Client: My target is the bacterial CRISPR type III-B/RAMP module-associated protein Cmr5: MNQKEFNEVIVRQTDHCKSMLVVKGAEYAPRAVKNTAVDRLAHFKKAAVVMNTTPKAALMGMLSKHLISVSDMCMGEQQYSKEQWDEKITDSINYFLILRAIVEEELNEED

My starting design is a 71-residue minibinder: GDAERDAQIRETVRKIDALLERLEREHPGPSASMFVSIVRGIRDRLVKRRSLKKLQQLNGQVIIMVINILN

Backbone model:
Amino acid sequence: MNQKEFNEVIVRQTDHCKSMLVVKGAEYAPRAVKNTAVDRLAHFKKAAVVMNTTPKAALMGMLSKHLISVSDMCMGEQQYSKEQWDEKITDSINYFLILRAIVEEELNEED
Amino acid sequence: GDAERDAQIRETVRKIDALLERLEREHPGPSASMFVSIVRGIRDRLVKRRSLKKLQQLNGQVIIMVINILN
Repeated sequence: MNQKEFNEVIVRQTDHCKSMLVVKGAEYAPRAVKNTAVDRLAHFKKAAVVMNTTPKAALMGMLSKHLISVSDMCMGEQQYSKEQWDEKITDSINYFLILRAIVEEELNEED
Repeated sequence: GDAERDAQIRETVRKIDALLERLEREHPGPSASMFVSIVRGIRDRLVKRRSLKKLQQLNGQVIIMVINILN
């Protein structure tokens, strides 16, 4: 894979990740509510409360399921479709992007 | 004191080990083995340092991870 082909893969994957996060955000939020009123991190905060932990720790628990699935796909003998690879890779990257958002919120709260 | 802390360390290790055994039983294979090996390495380092608080945090995180993996 040459540098041009590699760069095209990276651009395509990151564009897909952004598209999924925007579409998934719209599906979670009522259309009538402005984006500033919706907490995009609410799901992880609620999970943290239920589990008596932090939002970062709750996210890492959920991400562990996806990482194990990706590991099974890499280490197993089964073949997987392009769509299965696209889904698992995209979900894994998007969990890290959400983790970045959680970290950024917590750092801003430190003042 | 020290005797109570050592007892809590041993109890926390037993809880972690039970979760790891459950994971290997219910999700057998090289992925579970790799996860278990990583957690055991962290557990052993924390035991050597007698870091009870961090062991309890590890136990809490392993609970969350195993529950999610097995769902």

How does it sit on the target?

Consultant: Every structure and binding outcome here is a computed prediction, not a laboratory measurement. The binder's third helix lies across a largely nonpolar surface. Its Gln61 rests on target Ala57 and hydrogen bonds to that residue's backbone. Binder Ile64 meets target Met51 and Thr53, binder Met65 meets target Ser64, binder Asn68 covers target Gly61 and Met62, and binder Ile69 touches target Ser64 and Ile68.

In the binder's second helix, Pro30 leans on target Met75, while Ser31 touches target Ile68 and hydrogen bonds to target Ser71 and Asp72. Binder His27, in the preceding loop, also contacts target Ile68 and Asp72.

Client: Is binding enhanced by S31L with I69F?

Consultant: No, it is predicted to diminish. Leucine cannot make binder Ser31's side-chain hydrogen bonds, and phenylalanine puts a rigid ring where isoleucine met target Ser64 and Ile68. No reliable pose emerges, and either edit could be responsible.

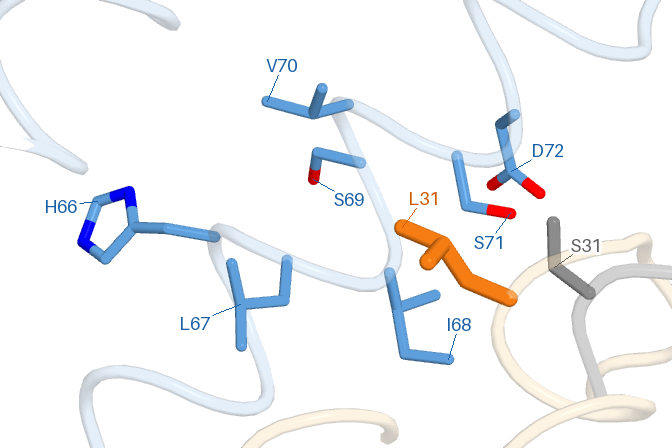
S31L overlaid on the earlier pose, with the old side chain gray, the new one orange, and target residues, including Ile68, Ser71 and Asp72, blue. Each close-up shows one of several predicted models, with close polar atoms joined by dashes; the text counts only contacts that most of the models share.

Client: I need to at least match the best design so far. Does S31L alone clear that bar?

Consultant: No, its predicted binding falls short. This edit is enough to leave the pose uncertain. The likely cost is trading a small hydroxyl, bonded to target Ser71 and Asp72, for a larger, greasy group.

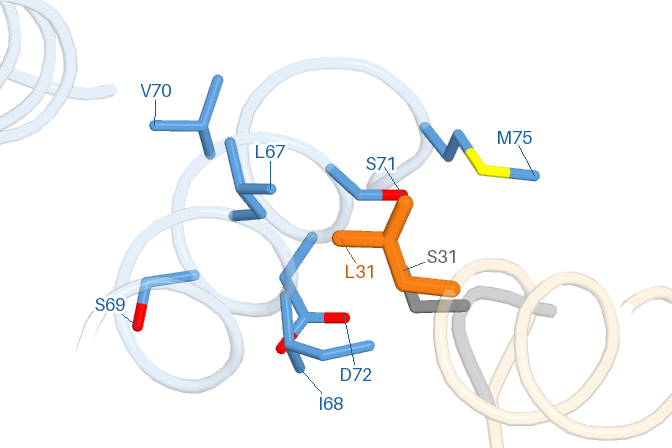
S31L overlaid on the earlier pose, near target Ser71, Asp72 and Met75.

Client: What would you expect I64S with I69H to do to binding?

Consultant: Probably weaken it. Both binder isoleucines become more polar, which plausibly sacrifices hydrophobic contact with target Met51 and Ile68. Where the new side chains settle is unclear.

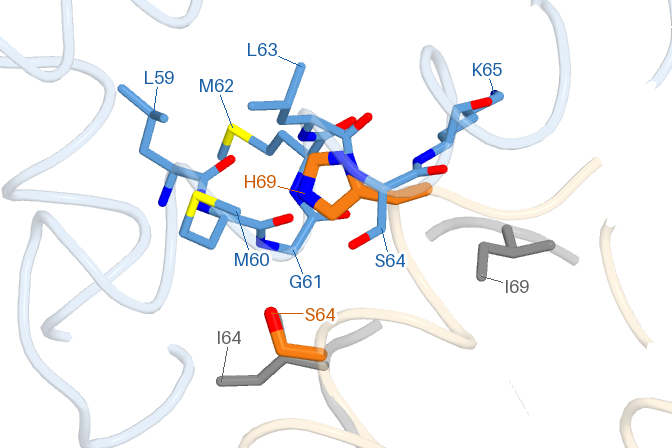
I64S and I69H overlaid on the earlier pose, near target Gly61, Met62 and Ser64.

Client: Will Q61Y with M65H let the binder engage more strongly?

Consultant: No, less strongly, by the prediction. Flexible chains that lay against target Ala57 and Ser64 give way to rings, which may be harder to fit against the target helix. The modelled placement is too doubtful to confirm that.

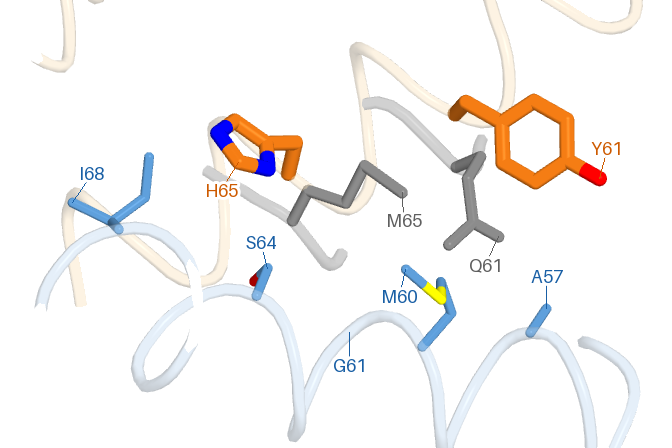
Q61Y and M65H with target Ala57, Met60, Gly61 and Ser64.

Client: Does S31W with N68D enhance binding?

Consultant: No, computed binding is diminished, with no dependable pose. Tryptophan replaces the serine that bonded to target Ser71 and Asp72, and aspartate brings charge toward target Gly61 and Met62. Crowding or buried charge could each hurt.

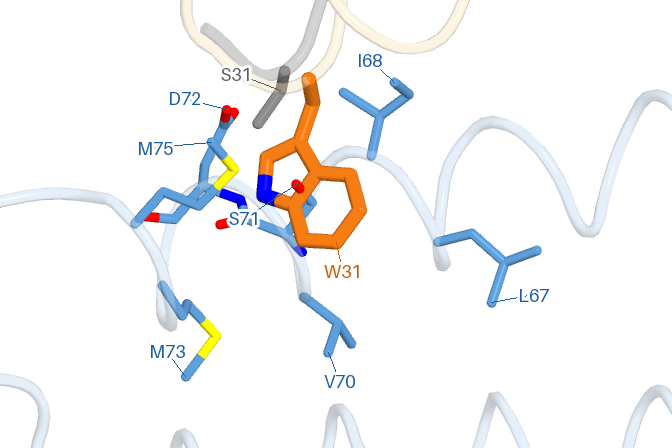
S31W superimposed on the earlier pose, beside target Ser71, Asp72 and Met75.

Client: Is M65I with I69L at least as good as the best design so far?

Consultant: No, it is predicted to fall short. Both binder positions stay hydrophobic, yet the pose becomes uncertain. The edits alter branching, so shape may matter at the former contacts with target Ser64 and Ile68.

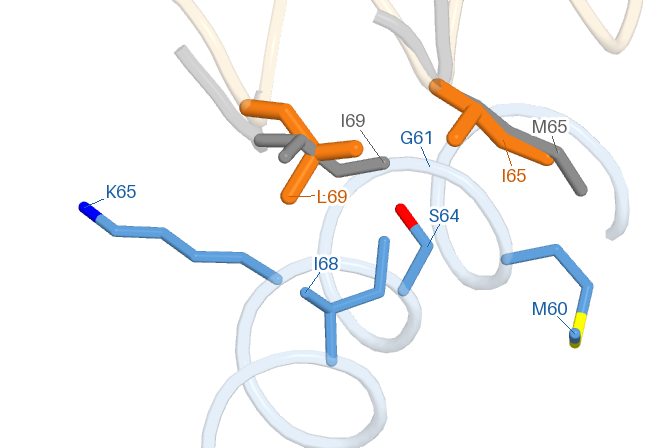
M65I and I69L with target Gly61, Ser64, Lys65 and Ile68.

Client: What should I64K with N71Q do to binding strength, if anything?

Consultant: Probably weaken it. Binder Asn71 only grazes target Lys65, whereas binder Ile64 sits against target Met51 and Thr53. A charge in that largely nonpolar spot is my suspect, though the edits come together and their contacts are unresolved.

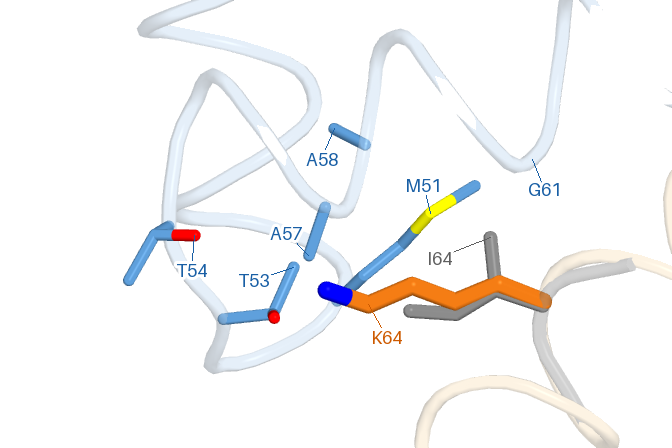
I64K laid onto the earlier pose, near target Met51, Thr53 and Ala58.

Client: Will S31Y make the binder hold the target more strongly?

Consultant: No, the expected hold is weaker. Tyrosine keeps a hydroxyl but carries it much farther from the backbone, probably too far to reproduce serine's bonds to target Ser71 and Asp72. The binder finds no convincing placement.

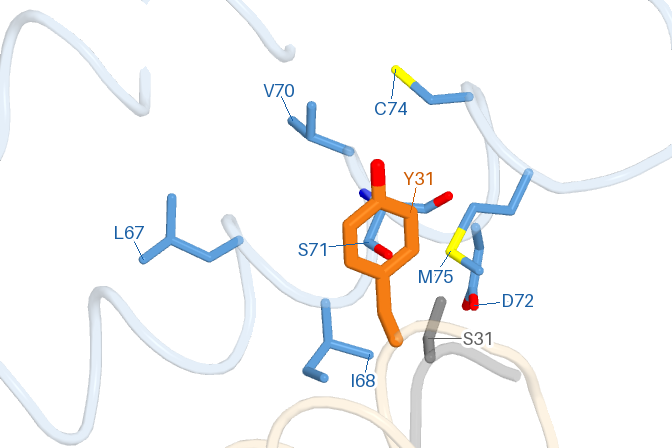
S31Y laid onto the earlier pose, near target Ile68, Ser71 and Asp72.

Client: Is binding enhanced by N68D alone?

Consultant: No, modelled binding is diminished, and the pose is unreliable. Aspartate is nearly the same shape as asparagine, which points to chemistry. A carboxylate is costly to strip of water against target Gly61 and Met62, and target Lys65 nearby apparently does not compensate.

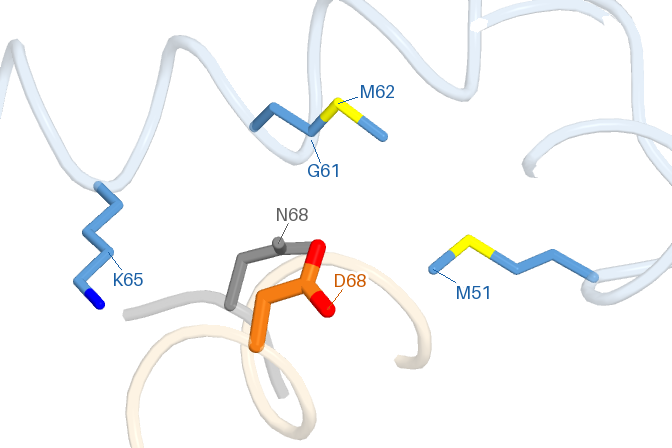
N68D overlaid on the earlier pose, with target Met51, Gly61, Met62 and Lys65.

Client: Does P30D with N68E measure up to the best design so far?

Consultant: No, it falls short in the prediction. Acidic groups replace the proline on target Met75 and the asparagine on target Gly61 and Met62. Both nonpolar contacts seem poor homes for charge, although there is no trustworthy pose to inspect.

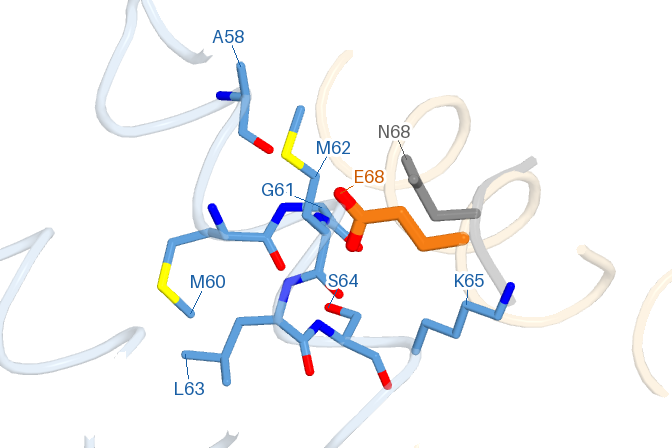
N68E superimposed on the earlier pose, near target Gly61, Met62 and Lys65.

Client: How would you expect H27R to affect binding?

Consultant: It would probably weaken it. Binder His27 touches target Ile68 and hydrogen bonds to target Asp72. Arginine could in principle pair with that aspartate, but no firm pose supports this. Its length or charge may suit the loop poorly.

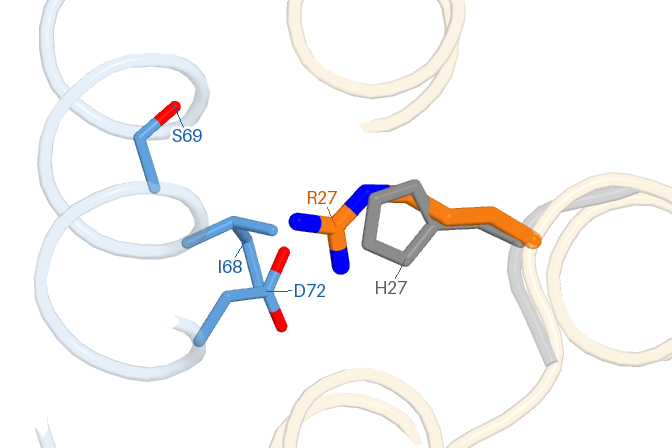
H27R overlaid on the earlier pose, with target Ile68, Ser69 and Asp72.

Client: Will N68V let the binder engage more strongly?

Consultant: No, less strongly, as computed. Valine might seem suited to target Gly61 and Met62, yet the binder's placement becomes doubtful. Since aspartate also loses here, asparagine's neutral amide and shape may both matter.

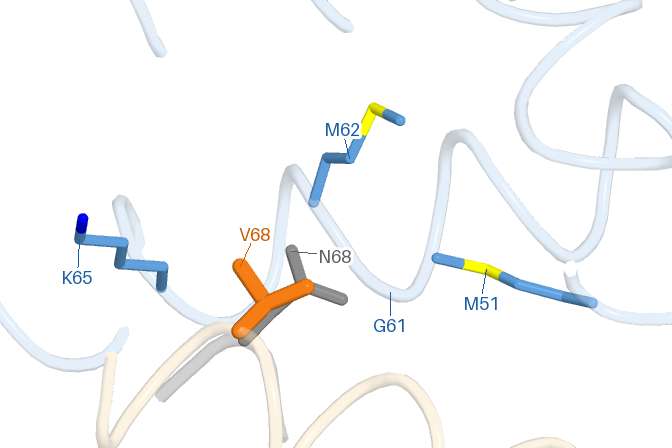
N68V with target Met51, Gly61, Met62 and Lys65.

Client: Is binding enhanced by Q61M with I63N?

Consultant: Yes, predicted binding is greatly enhanced, and this becomes the best design so far. Binder Met61 gives up glutamine's hydrogen bond but still rests on target Ala57, a natural partner for a nonpolar chain. Binder Asn63 meets target Met51, where isoleucine had no consistent contact. Neither edit can be credited alone.

Neighbouring contacts differ too. Binder Ile64 now nestles among target Met51, Ala58, Gly61 and Met62, binder Met65 covers target Gly61 and Ser64, and binder Ile69 meets target Lys65 and Ile68.

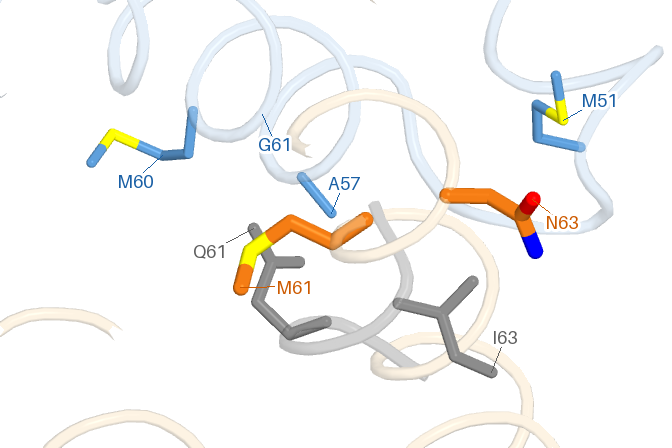
Q61M and I63N with target Met51, Ala57, Met60 and Gly61.

Client: Keeping both edits, does adding I64M and I69E clear the new bar?

Consultant: No, it is predicted to fall far short, without a credible pose. Methionine may fit binder Ile64's niche poorly. Glutamate could pair with target Lys65, but it replaces a hydrophobic partner for target Ile68.

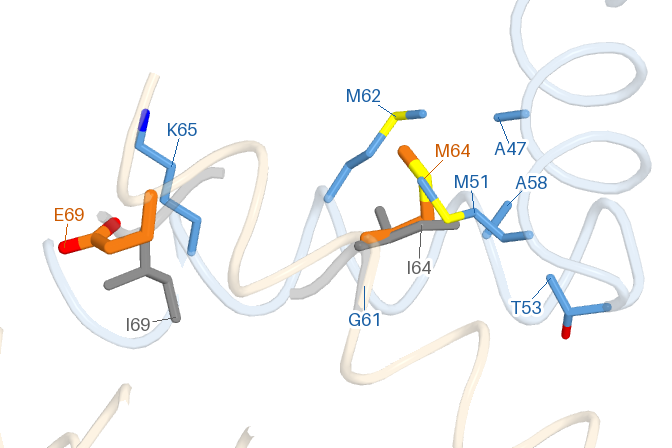
I64M and I69E with target Met51, Ala58, Met62 and Lys65.

Client: What would you expect from I64V?

Consultant: Probably weaker binding. Valine still touches target Met51, Ala58, Gly61 and Met62, and binder Met61 even gains contact with target Met60. Being one carbon smaller, valine presumably fills the same space less completely.

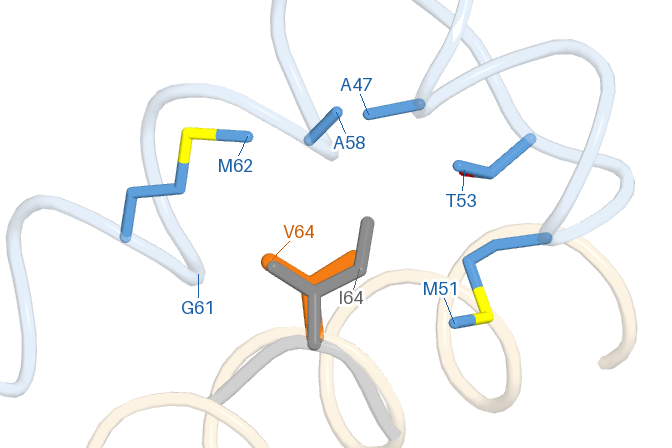
I64V among target Met51, Ala58, Gly61 and Met62.

Client: Will M65R with I69W give stronger engagement?

Consultant: No, far weaker in the prediction. Arginine brings charge where methionine lay on target Gly61 and Ser64, and tryptophan adds bulk where isoleucine met target Lys65 and Ile68. Either might keep the helices apart, but the new arrangement is uncertain.

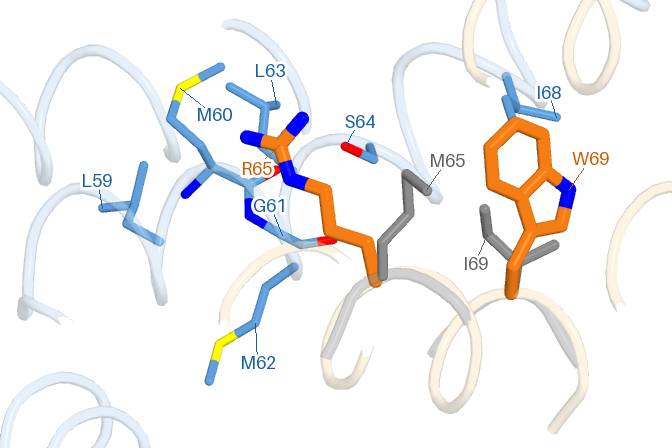
M65R and I69W laid onto the earlier pose, near target Gly61, Ser64 and Ile68.

Client: Does M34Q with I67S enhance binding?

Consultant: No, expected binding is diminished. Binder Met34 only brushes target Ser71, as binder Ile67 does target Met51, and neither replacement keeps a lasting contact. Such light contacts explain little, so these hydrophobic residues may also support the binder's fold.

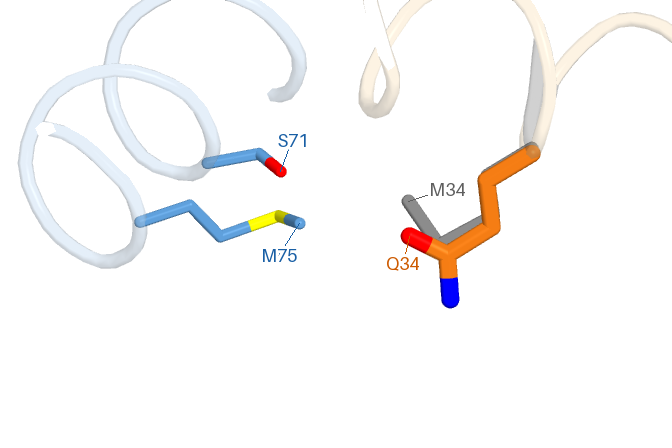
M34Q with target Ser71 and Met75.

Client: Does K48E with Q56T at least match the best design so far?

Consultant: Yes, it is predicted to surpass it, so both edits carry forward. Binder Thr56 settles against target Asn52, which glutamine only skimmed. Binder position 48 has no regular target contact before or after, but its charge reversal could still contribute.

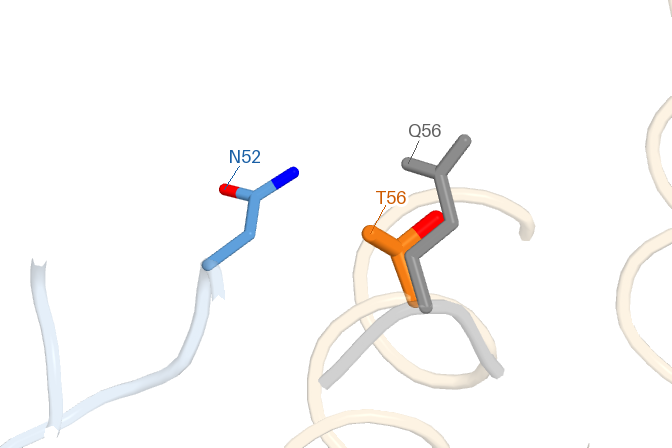
Q56T beside target Asn52.

Client: What, if anything, would adding A32L do to binding?

Consultant: Probably strengthen it, so the edit is kept. Leucine, like alanine, only grazes target Ile68, while binder His27 loses its contact with that residue and its hydrogen bond to target Asp72. The contacts do not explain the gain, though they suggest those histidine interactions are dispensable.

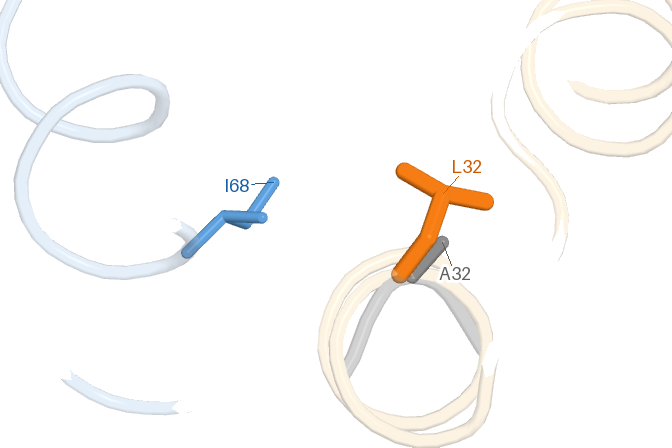
A32L beside target Ile68.

Client: Which design is best overall?

Consultant: The one carrying A32L, K48E, Q56T, Q61M and I63N, which is predicted to bind far better than the start and has a confidently modelled interface: GDAERDAQIRETVRKIDALLERLEREHPGPSLSMFVSIVRGIRDRLVERRSLKKLTQLNGMVNIMVINILN

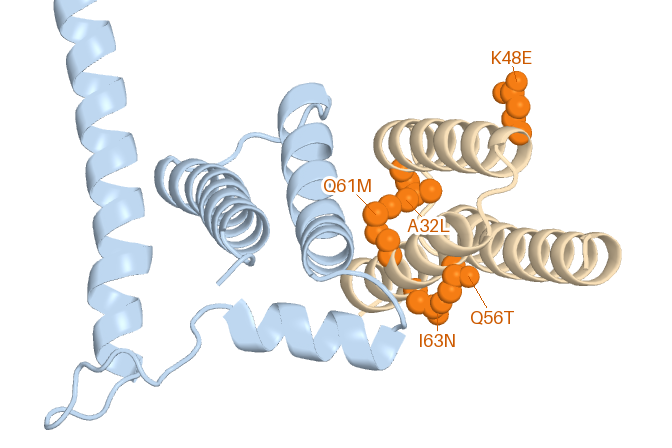
The whole final complex, with the target pale blue, the binder pale orange, and side chains that differ from the start as orange spheres.

Client: What does this target want from a binder?

Consultant: The predictions favor a closely fitted, mostly hydrophobic face on the binder's third helix. That means binder Met61 on target Ala57, binder Ile64 among target Met51, Ala58, Gly61 and Met62, binder Met65 over target Gly61 and Ser64, and binder Ile69 against target Lys65 and Ile68. At binder position 64, even valine is a step down. The case for binder positions 61, 65 and 69 is less direct, since they change only in paired edits.

Neutral polar residues complete that face, with binder Asn68 against target Met62 and Lys65, binder Asn63 on target Met51, and binder Gln57 on target Thr53 and Thr54, its backbone hydrogen bonding to the former.

On the second helix, the predictions favor a small hydrogen-bonding residue, binder Ser31, facing target Ser71 and Asp72. Nonpolar contacts flank it, with binder Pro30 on target Met75 and binder Phe35 on target Leu67 and Ile68. Binder Leu32 is favored despite little direct contact.

In the binder, they argue against bulk at position 31, aspartate or valine at 68, and arginine at 27. With the caution that paired edits require, they also disfavor charged or polar replacements at 64, 65 and 69, and aromatic rings at 65 and 69.